# Shaping an antibody interface against a Sphingopyxis DUF4287 protein

The target is a DUF4287 domain-containing protein from an unclassified Sphingopyxis, possibly just one domain of it. The site spans helices and loops, including the chain's N-terminus.

Target sequence: MMSFQAYLNNVEAKTGKSADELKAIAIDAGLADATGLAPGVKPGAVIDWLKRDFDLGHGHAMSIVAYIKGKRS

Starting antibody Fv: VH: QVQLKQSGAELVRPGASVKLSCKASGYTFTDYFHNWLKKRPGQGLEWIARIILFFDIIYYNENFKDKATLTAEKSSSNVYMQLSSLTSEDSAVYFCAREEFTEGRNLYKGLDVWGTGTTVTVSS VL: DIVMTQSQKFMSTSGGDRVSITCKTSQNVKNSLAWFQQKPGQSPKLLIYSASIRHTGVSDRFTGSGSGTEFIFTISYAQSEDLADYFCHQHDPTTQTFGAGTKLELK

This is the structural model for those sequences.
Amino acid sequence: MMSFQAYLNNVEAKTGKSADELKAIAIDAGLADATGLAPGVKPGAVIDWLKRDFDLGHGHAMSIVAYIKGKRS
Amino acid sequence: QVQLKQSGAELVRPGASVKLSCKASGYTFTDYFHNWLKKRPGQGLEWIARIILFFDIIYYNENFKDKATLTAEKSSSNVYMQLSSLTSEDSAVYFCAREEFTEGRNLYKGLDVWGTGTTVTVSS
Amino acid sequence: DIVMTQSQKFMSTSGGDRVSITCKTSQNVKNSLAWFQQKPGQSPKLLIYSASIRHTGVSDRFTGSGSGTEFIFTISYAQSEDLADYFCHQHDPTTQTFGAGTKLELK
């Protein structure tokens, strides 16, 4: 299993966007807020959005959901 | 030795809650997904939920979202499932099973290690 | 949800014969299909994953084939220790579903 930082590094390499930038985009899209996923938003919805709009694999999309929820290491 | 050890049988009253445990040993706990499943006599297995410990993500079967709550304790390698508002329909054997996580195009390897099951009986 | 259909609820064997069990899926699952064996009072045992790959330690009498929406599990020479329930399982990124099972019985 790759480290969490390796997941985030791969996401940036694949999308051209940092985890912070993707979180900001998720907030603008109504999927998240400063503290986590927006009320009523399920992890699967955010994962589907990341896979669809940013061409991420499942594990890499999960890493961004985890980042939005506060995971840093 | 890789194994999942489940807590003992439960006899509970309707309307109560019960918390089942599943202790992992012999492998790196956070590298695998962990699942809970329900088996009733004469029926197929039903998937309840998956917990992804590395990312702290939980997927629930929609049919169980108001019934089951998964938690975990990483320090003790335990996964827990709480079942609430119990009825006779909740009487079943409940299994935990680990699932190998693969990224990208790796092969799906299924649920390779199972606990021995916990029987829950909801008395009337 | 992806529906998994095992049309045969029961199969009989006299021992030494070839037994085949079919699993059909309501959607294309490619190769993401597994086969399990379960004996009374025991937990399920993984036999076949990725449609056709035997899990470590599983007898070569057990084989799996198929892809997409139709899959076949075969026991080449059924033995008394093979009397059990057999069921298919599909992994979906968000959900998992199981066939209702086929019970292999002594004729």
């Amino acid at each position: 299993m790759m480290s969490f930082q390796a997941y985030l590094n791969n996401v940036e390499a694949k999308t051209g966007k940092s985890a912070d930038e993707l979180k900001a985009i998720a907030i603008d899209a109504g999927l998240a807020d400063a503290t986590g996923l927006a009320p009523g938003v399920k992890p699967g919805a955010v994962i589907d959005w990341l896979k669809r709009d940013f061409d991420l694999g499942h594990g890499h999309a999960m890493s961004i959901v985890a980042y939005i929820k506060g995971k840093r290491s | 030795q890789v194994q999942l050890k489940q807590s003992g049988a439960e006899l509970v009253r309707p309307g109560a809650s019960v918390k089942l445990s599943c202790k992992a040993s012999g492998y790196t706990f956070t590298d695998y997904f962990h699942n809970w499943l329900k088996k009733r006599p004469g029926q197929g297995l039903e998937w309840i939920a998956r917990i992804i410990l590395f990312f702290d993500i939980i997927y629930y079967n929609e049919n169980f979202k108001d019934k089951a709550t998964l938690t975990a304790e990483k320090s003790s390698s335990n996964v827990y499932m709480q079942l609430s508002s119990l009825t006779s329909e909740d009487s079943a054997v409940y299994f935990c099973a680990r699932e190998e996580f693969t990224e990208g195009r790796n092969l799906y390897k299924g649920l390779d290690v199972w606990g021995t099951g916990t029987t829950v009986t909801v008395s009337s | 949800d992806i529906v998994m259909t095992q049309s045969q609820k029961f199969m009989s064997t006299s021992g030494g014969d070839r037994v085949s069990i079919t699993c059909k899926t309501s959607q294309n699952v490619k190769n993401s299909l597994a086969w399990f064996q379960q004996k009374p009072g025991q937990s399920p045992k993984l036999l076949i994953y990725s449609a056709s790959i035997r899990h470590t330690g599983v007898s070569d009498r057990f084989t799996g084939s198929g892809s997409g929406t139709e899959f076949i599990f075969t026991i080449s020479y059924a033995q008394s220790e093979d009397l059990a329930d057999y069921f298919c399982h599909q992994h979906d990124p968000t959900t998992q579903t199981f066939g209702a099972g086929t019970k292999l019985e002594l004729k």

Numbering runs sequentially along each chain, and antibody residues are marked heavy or light. All structures and binding outcomes here are computed, not measured.

## Heavy CDR-H2 and CDR-H3

What happens on changing heavy Phe54 to Tyr, Phe55 to Trp and Phe101 to His? Phe54 lies against the target's N-terminal stretch, Phe55 against target Phe4, Tyr7, Met62, Ser63 and Ala66, and Phe101 against target Gly59 and Met62. Predicted affinity is far lower than at the start. The antibody cannot be placed reliably, so contacts offer no explanation and no single substitution can be blamed.

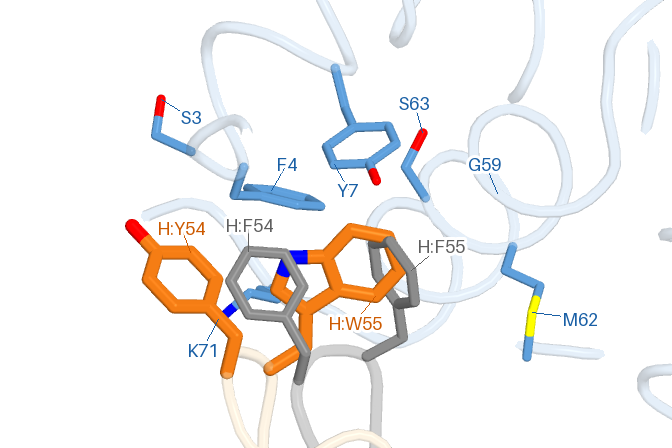
Heavy Phe55 to Trp and Phe54 to Tyr, old side chains gray and new orange, with target residues including Phe4, Tyr7 and Met62 in blue. In every panel, a dashed line is a polar contact in that particular model; the text follows the consensus of the predictions, so the two can differ.

How does heavy Ile57 to Leu fare? The isoleucine rests on target Pro43, Met62 and Val65. The variant scores about level with the starting design, which is retained. Leucine trades target Pro43 for Lys69 but keeps the other two, suggesting that either aliphatic shape fits.

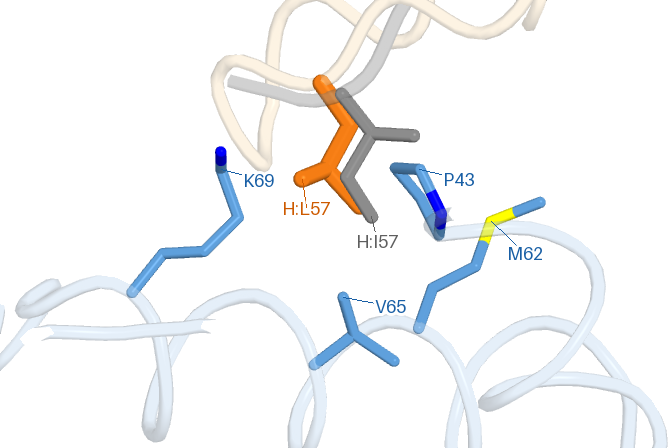
Heavy Ile57 to Leu, with target Pro43, Met62, Val65 and Lys69.

What does heavy Glu103 to Ser do? Glutamate hydrogen-bonds to target His60 and the backbone of Gly59. Computed binding goes down from the start. Serine makes no lasting contact, probably because it is too short to reach those partners.

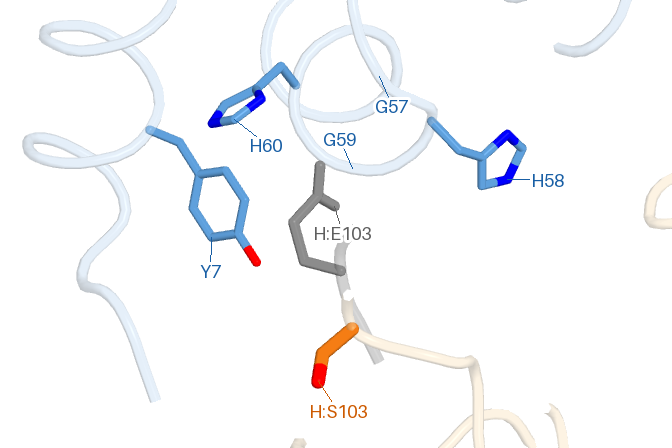
Heavy Glu103 to Ser, with target His58, Gly59 and His60.

What about heavy Phe54 to Leu, Tyr59 to Leu and Glu103 to Gly together? On the target, the phenylalanine touches Met1, Ser3, Phe4 and Tyr7, the tyrosine Ile47, and the glutamate Gly59 and His60. Predicted affinity barely moves, so the starting design stays. Heavy Leu54 packs against only target Tyr7, while heavy Leu59 adds target Pro43. The glutamate's hydrogen bonds vanish, but new contacts, such as heavy Asn106 with target His60, may compensate.

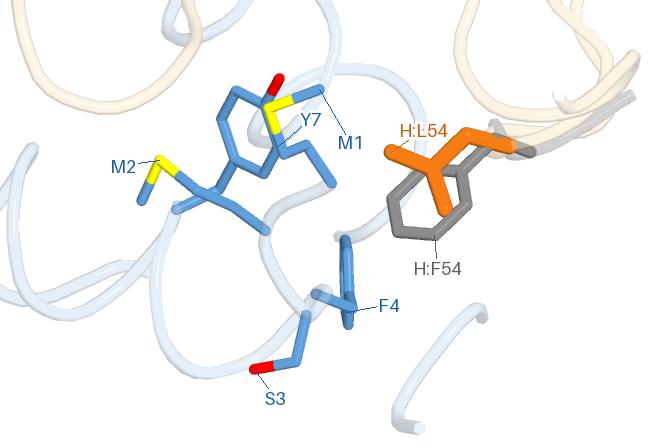
Heavy Phe54 to Leu, with target Met1, Ser3, Phe4 and Tyr7.

## Light CDR-L3 and the neighboring heavy loops

What follows from light Pro93 to Lys? The proline sits against target His58. This substitution is expected to enhance affinity, and the variant becomes the best design so far. Lysine only grazes target Asp48, while heavy Phe33 now meets target His58. Charge attraction or a shifted fit may contribute, though no salt bridge appears.

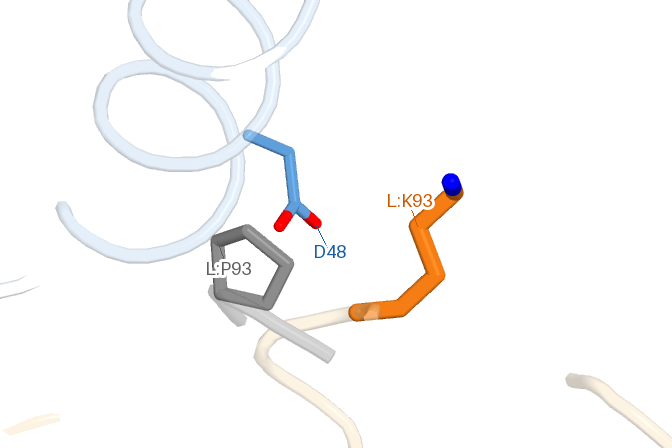
Light Pro93 to Lys, with target Asp48 and the old binder overlaid on the new pose.

With that lysine kept, how does heavy Tyr59 to Glu compare? The tyrosine now covers target Pro43, Gly44, Ile47 and Met62. Computed binding goes up, and the substitution is carried forward. Glutamate just brushes target Ile47 and His58, but heavy Arg50 gains a hydrogen bond to that histidine. The acid may help position the arginine.

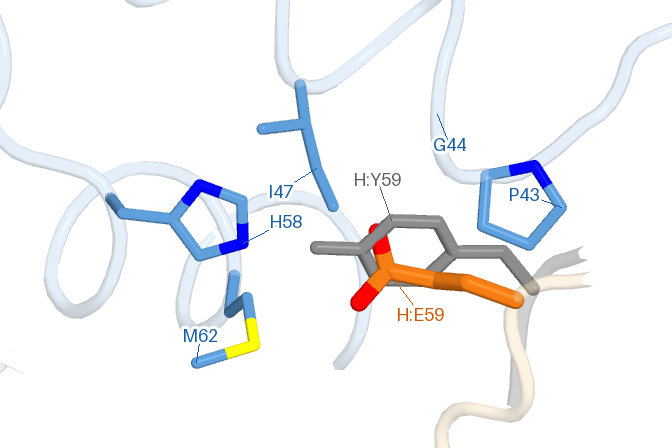
Heavy Tyr59 to Glu, with target Pro43, Ile47, His58 and Met62.

What comes of heavy Ile52 to Ala, Phe101 to Lys and Asn106 to Asp? The isoleucine skims target Met62, the phenylalanine contacts target Met1, Gly59 and Met62, and the asparagine has no stable partner. The variant is superior by the score, so all three join the best design so far. Alanine settles against target Met62, lysine lies along target Met1 and Tyr7, and aspartate stays clear. The backbone of light Thr94 gains a hydrogen bond to target Asp48. A smaller residue at heavy position 52 may allow closer seating, but the three effects cannot be separated.

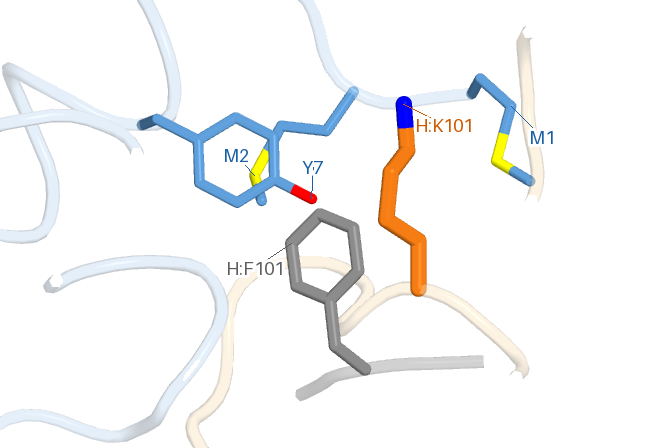
Heavy Phe101 to Lys, with target Met1, Met2 and Tyr7 and the old binder overlaid on the new pose.

Does light Lys93 to Gln matter? The lysine lightly touches target Asp48 and Lys51. Predicted affinity is about equal, and lysine stays. Glutamine makes the same faint contacts, so positive charge seems unnecessary here.

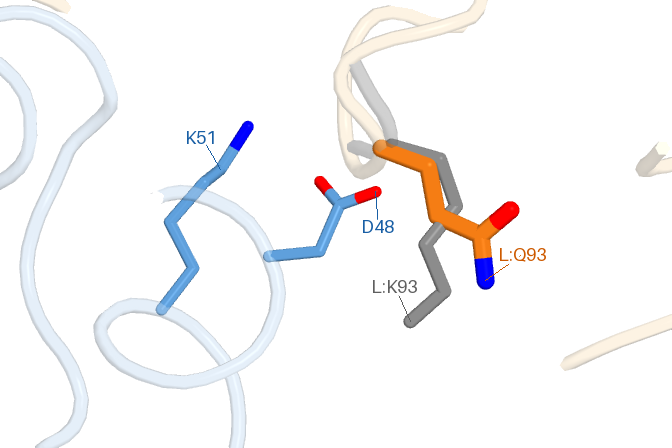
Light Lys93 to Gln, with target Asp48 and Lys51.

## The rim and the central patch

How does heavy Asp106 to Tyr turn out? The aspartate has no persistent target contact. Computed binding holds roughly steady, and aspartate is retained. Tyrosine finds no partner either, which suggests this position lies outside the interface.

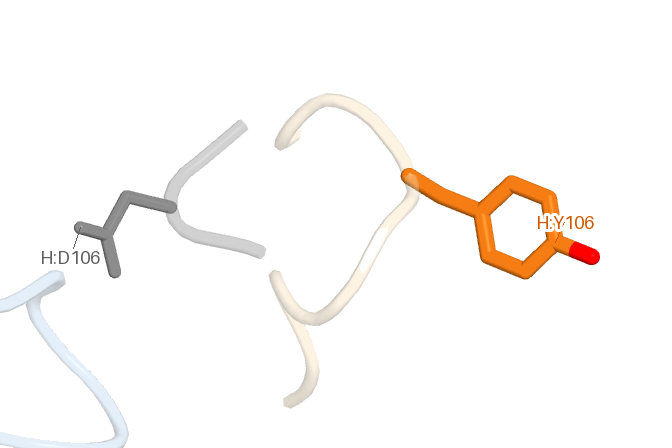
Heavy Asp106 to Tyr, with the old binder overlaid on the new pose and no target residue near enough to draw.

What results from heavy Arg50 to Met, Phe54 to Tyr and Glu103 to Tyr? On the target, the arginine hydrogen-bonds to His58, the phenylalanine meets Ser3, Phe4 and Tyr7, and the glutamate now only grazes Met2. The variant roughly ties with the best design so far by the score and is set aside. Methionine contacts target Met62 instead of His58, and heavy Tyr103 has no steady partner. Heavy Tyr54 adds hydrogen bonds to the backbone of target Met2 and Phe4, so gains and losses may cancel.

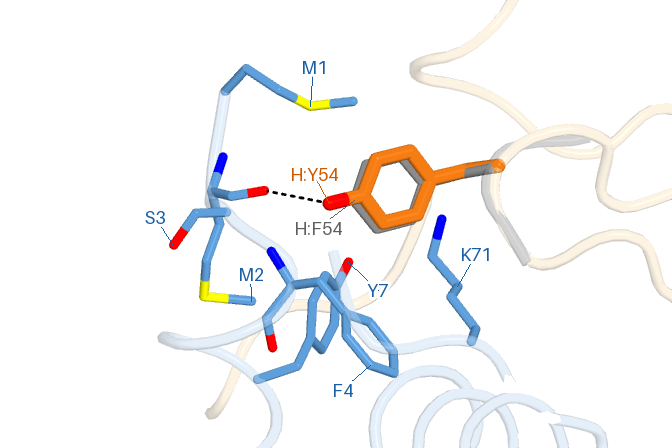
Heavy Phe54 to Tyr, with target Met2, Phe4, Tyr7 and Lys71.

And light Thr94 to Ala? Threonine touches target Gly44 and His58 and hydrogen-bonds to target Asp48 through both side chain and backbone. Expected affinity is much the same, and threonine remains. Alanine keeps the Gly44 contact and the backbone bond, so the hydroxyl appears dispensable.

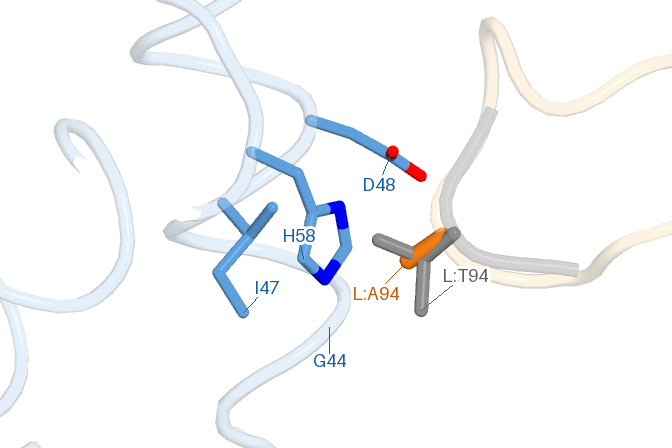
Light Thr94 to Ala, with target Gly44, Ile47, Asp48 and His58.

What is the effect of heavy Ile58 to Asn? The isoleucine scarcely reaches target Pro43. The variant scores on a par with the best design so far and is not adopted. Asparagine is equally marginal, so this side chain probably contributes little.

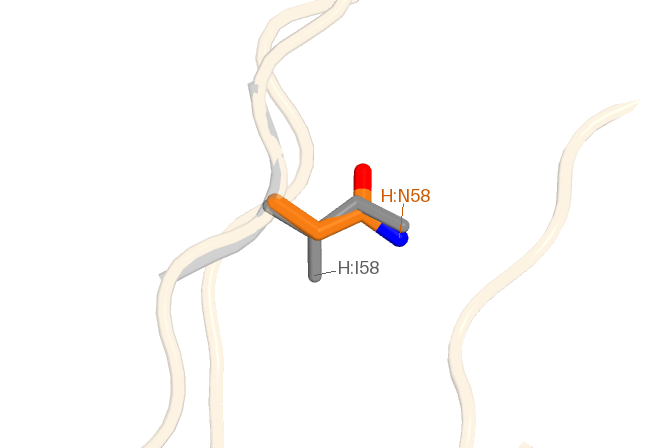
Heavy Ile58 to Asn, with no target residue near enough to draw.

How does heavy Phe54 to Tyr behave alone? The ring lies on target Ser3, Phe4 and Tyr7, and its backbone bonds to target Lys71. Computed binding is essentially unchanged, and phenylalanine stays. Tyrosine again bonds to the backbone of target Met2 and Phe4, perhaps only repaying the cost of shedding water. This substitution alone is thus unlikely to explain the first variant's large predicted loss.

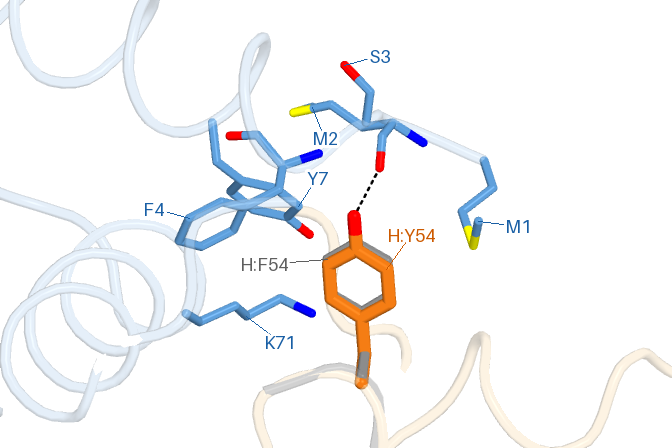
Heavy Phe54 to Tyr, with target Met1, Met2, Phe4, Tyr7 and Lys71.

What does heavy Gly104 to Lys bring? Glycine makes no consistent contact with the target. Predicted affinity is similar, and glycine is kept. Lysine also stays unengaged, presumably facing solvent.

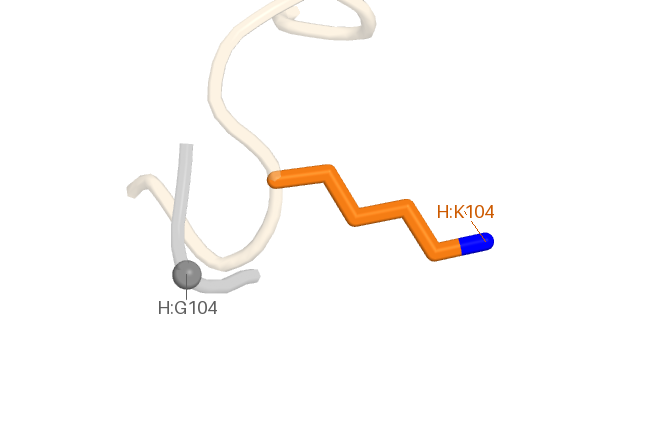
Heavy Gly104 to Lys, with the old binder overlaid on the new pose and no target residue near enough to draw.

Where does heavy Ile57 to Arg lead? Isoleucine nestles among target Pro43, Met62 and Val65. The variant scores far below the best design so far. Arginine reaches target Ile47 but leaves Val65, heavy Phe55 loses target Ala66, and the backbone bonds from heavy Phe54 and Asp56 to target Lys71 and Lys69 disappear. A long, charged side chain on this nonpolar patch probably displaces the loop.

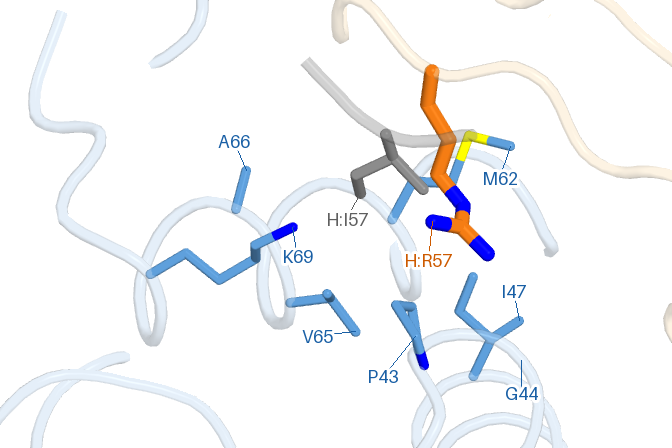
Heavy Ile57 to Arg, with target Pro43, Ile47, Met62, Val65 and Lys69.

## The whole interface

The overall best design combines light Pro93 to Lys with heavy Ile52 to Ala, Tyr59 to Glu, Phe101 to Lys and Asn106 to Asp. Its predicted affinity is far higher than at the start, and its interface is modelled with confidence.

Final antibody Fv: VH: QVQLKQSGAELVRPGASVKLSCKASGYTFTDYFHNWLKKRPGQGLEWIARIALFFDIIEYNENFKDKATLTAEKSSSNVYMQLSSLTSEDSAVYFCAREEKTEGRDLYKGLDVWGTGTTVTVSS VL: DIVMTQSQKFMSTSGGDRVSITCKTSQNVKNSLAWFQQKPGQSPKLLIYSASIRHTGVSDRFTGSGSGTEFIFTISYAQSEDLADYFCHQHDKTTQTFGAGTKLELK

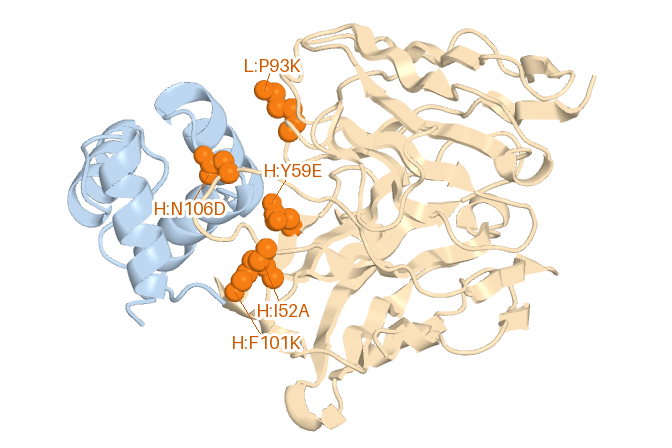
The final complex, target pale blue and binder pale orange, with side chains that differ from the start as orange spheres.

The predictions favor a nonpolar CDR-H2 core over target Phe4, Tyr7, Met62 and Val65: heavy Phe55, an aliphatic residue at heavy 57, and Phe or Tyr at heavy 54, where Leu is also tolerated in combination. Around this core, heavy Arg50 and Glu59 hydrogen-bond to target His58, and the light CDR-L3 backbone engages target Asp48 and Lys51. Salt bridges join heavy Glu62 to target Lys42 and light Lys30 to target Asp55.

They also favor Lys or Gln over Pro at light 93, Glu over Tyr at heavy 59, and the set of substitutions containing heavy Ala52 and Lys101. The changes tried singly at heavy 58, 104 and 106 and light 94 make little computed difference. The models argue against arginine at heavy 57, the combination of heavy Tyr54, Trp55 and His101, and shortening heavy Glu103 without compensation while it bonds to target His60.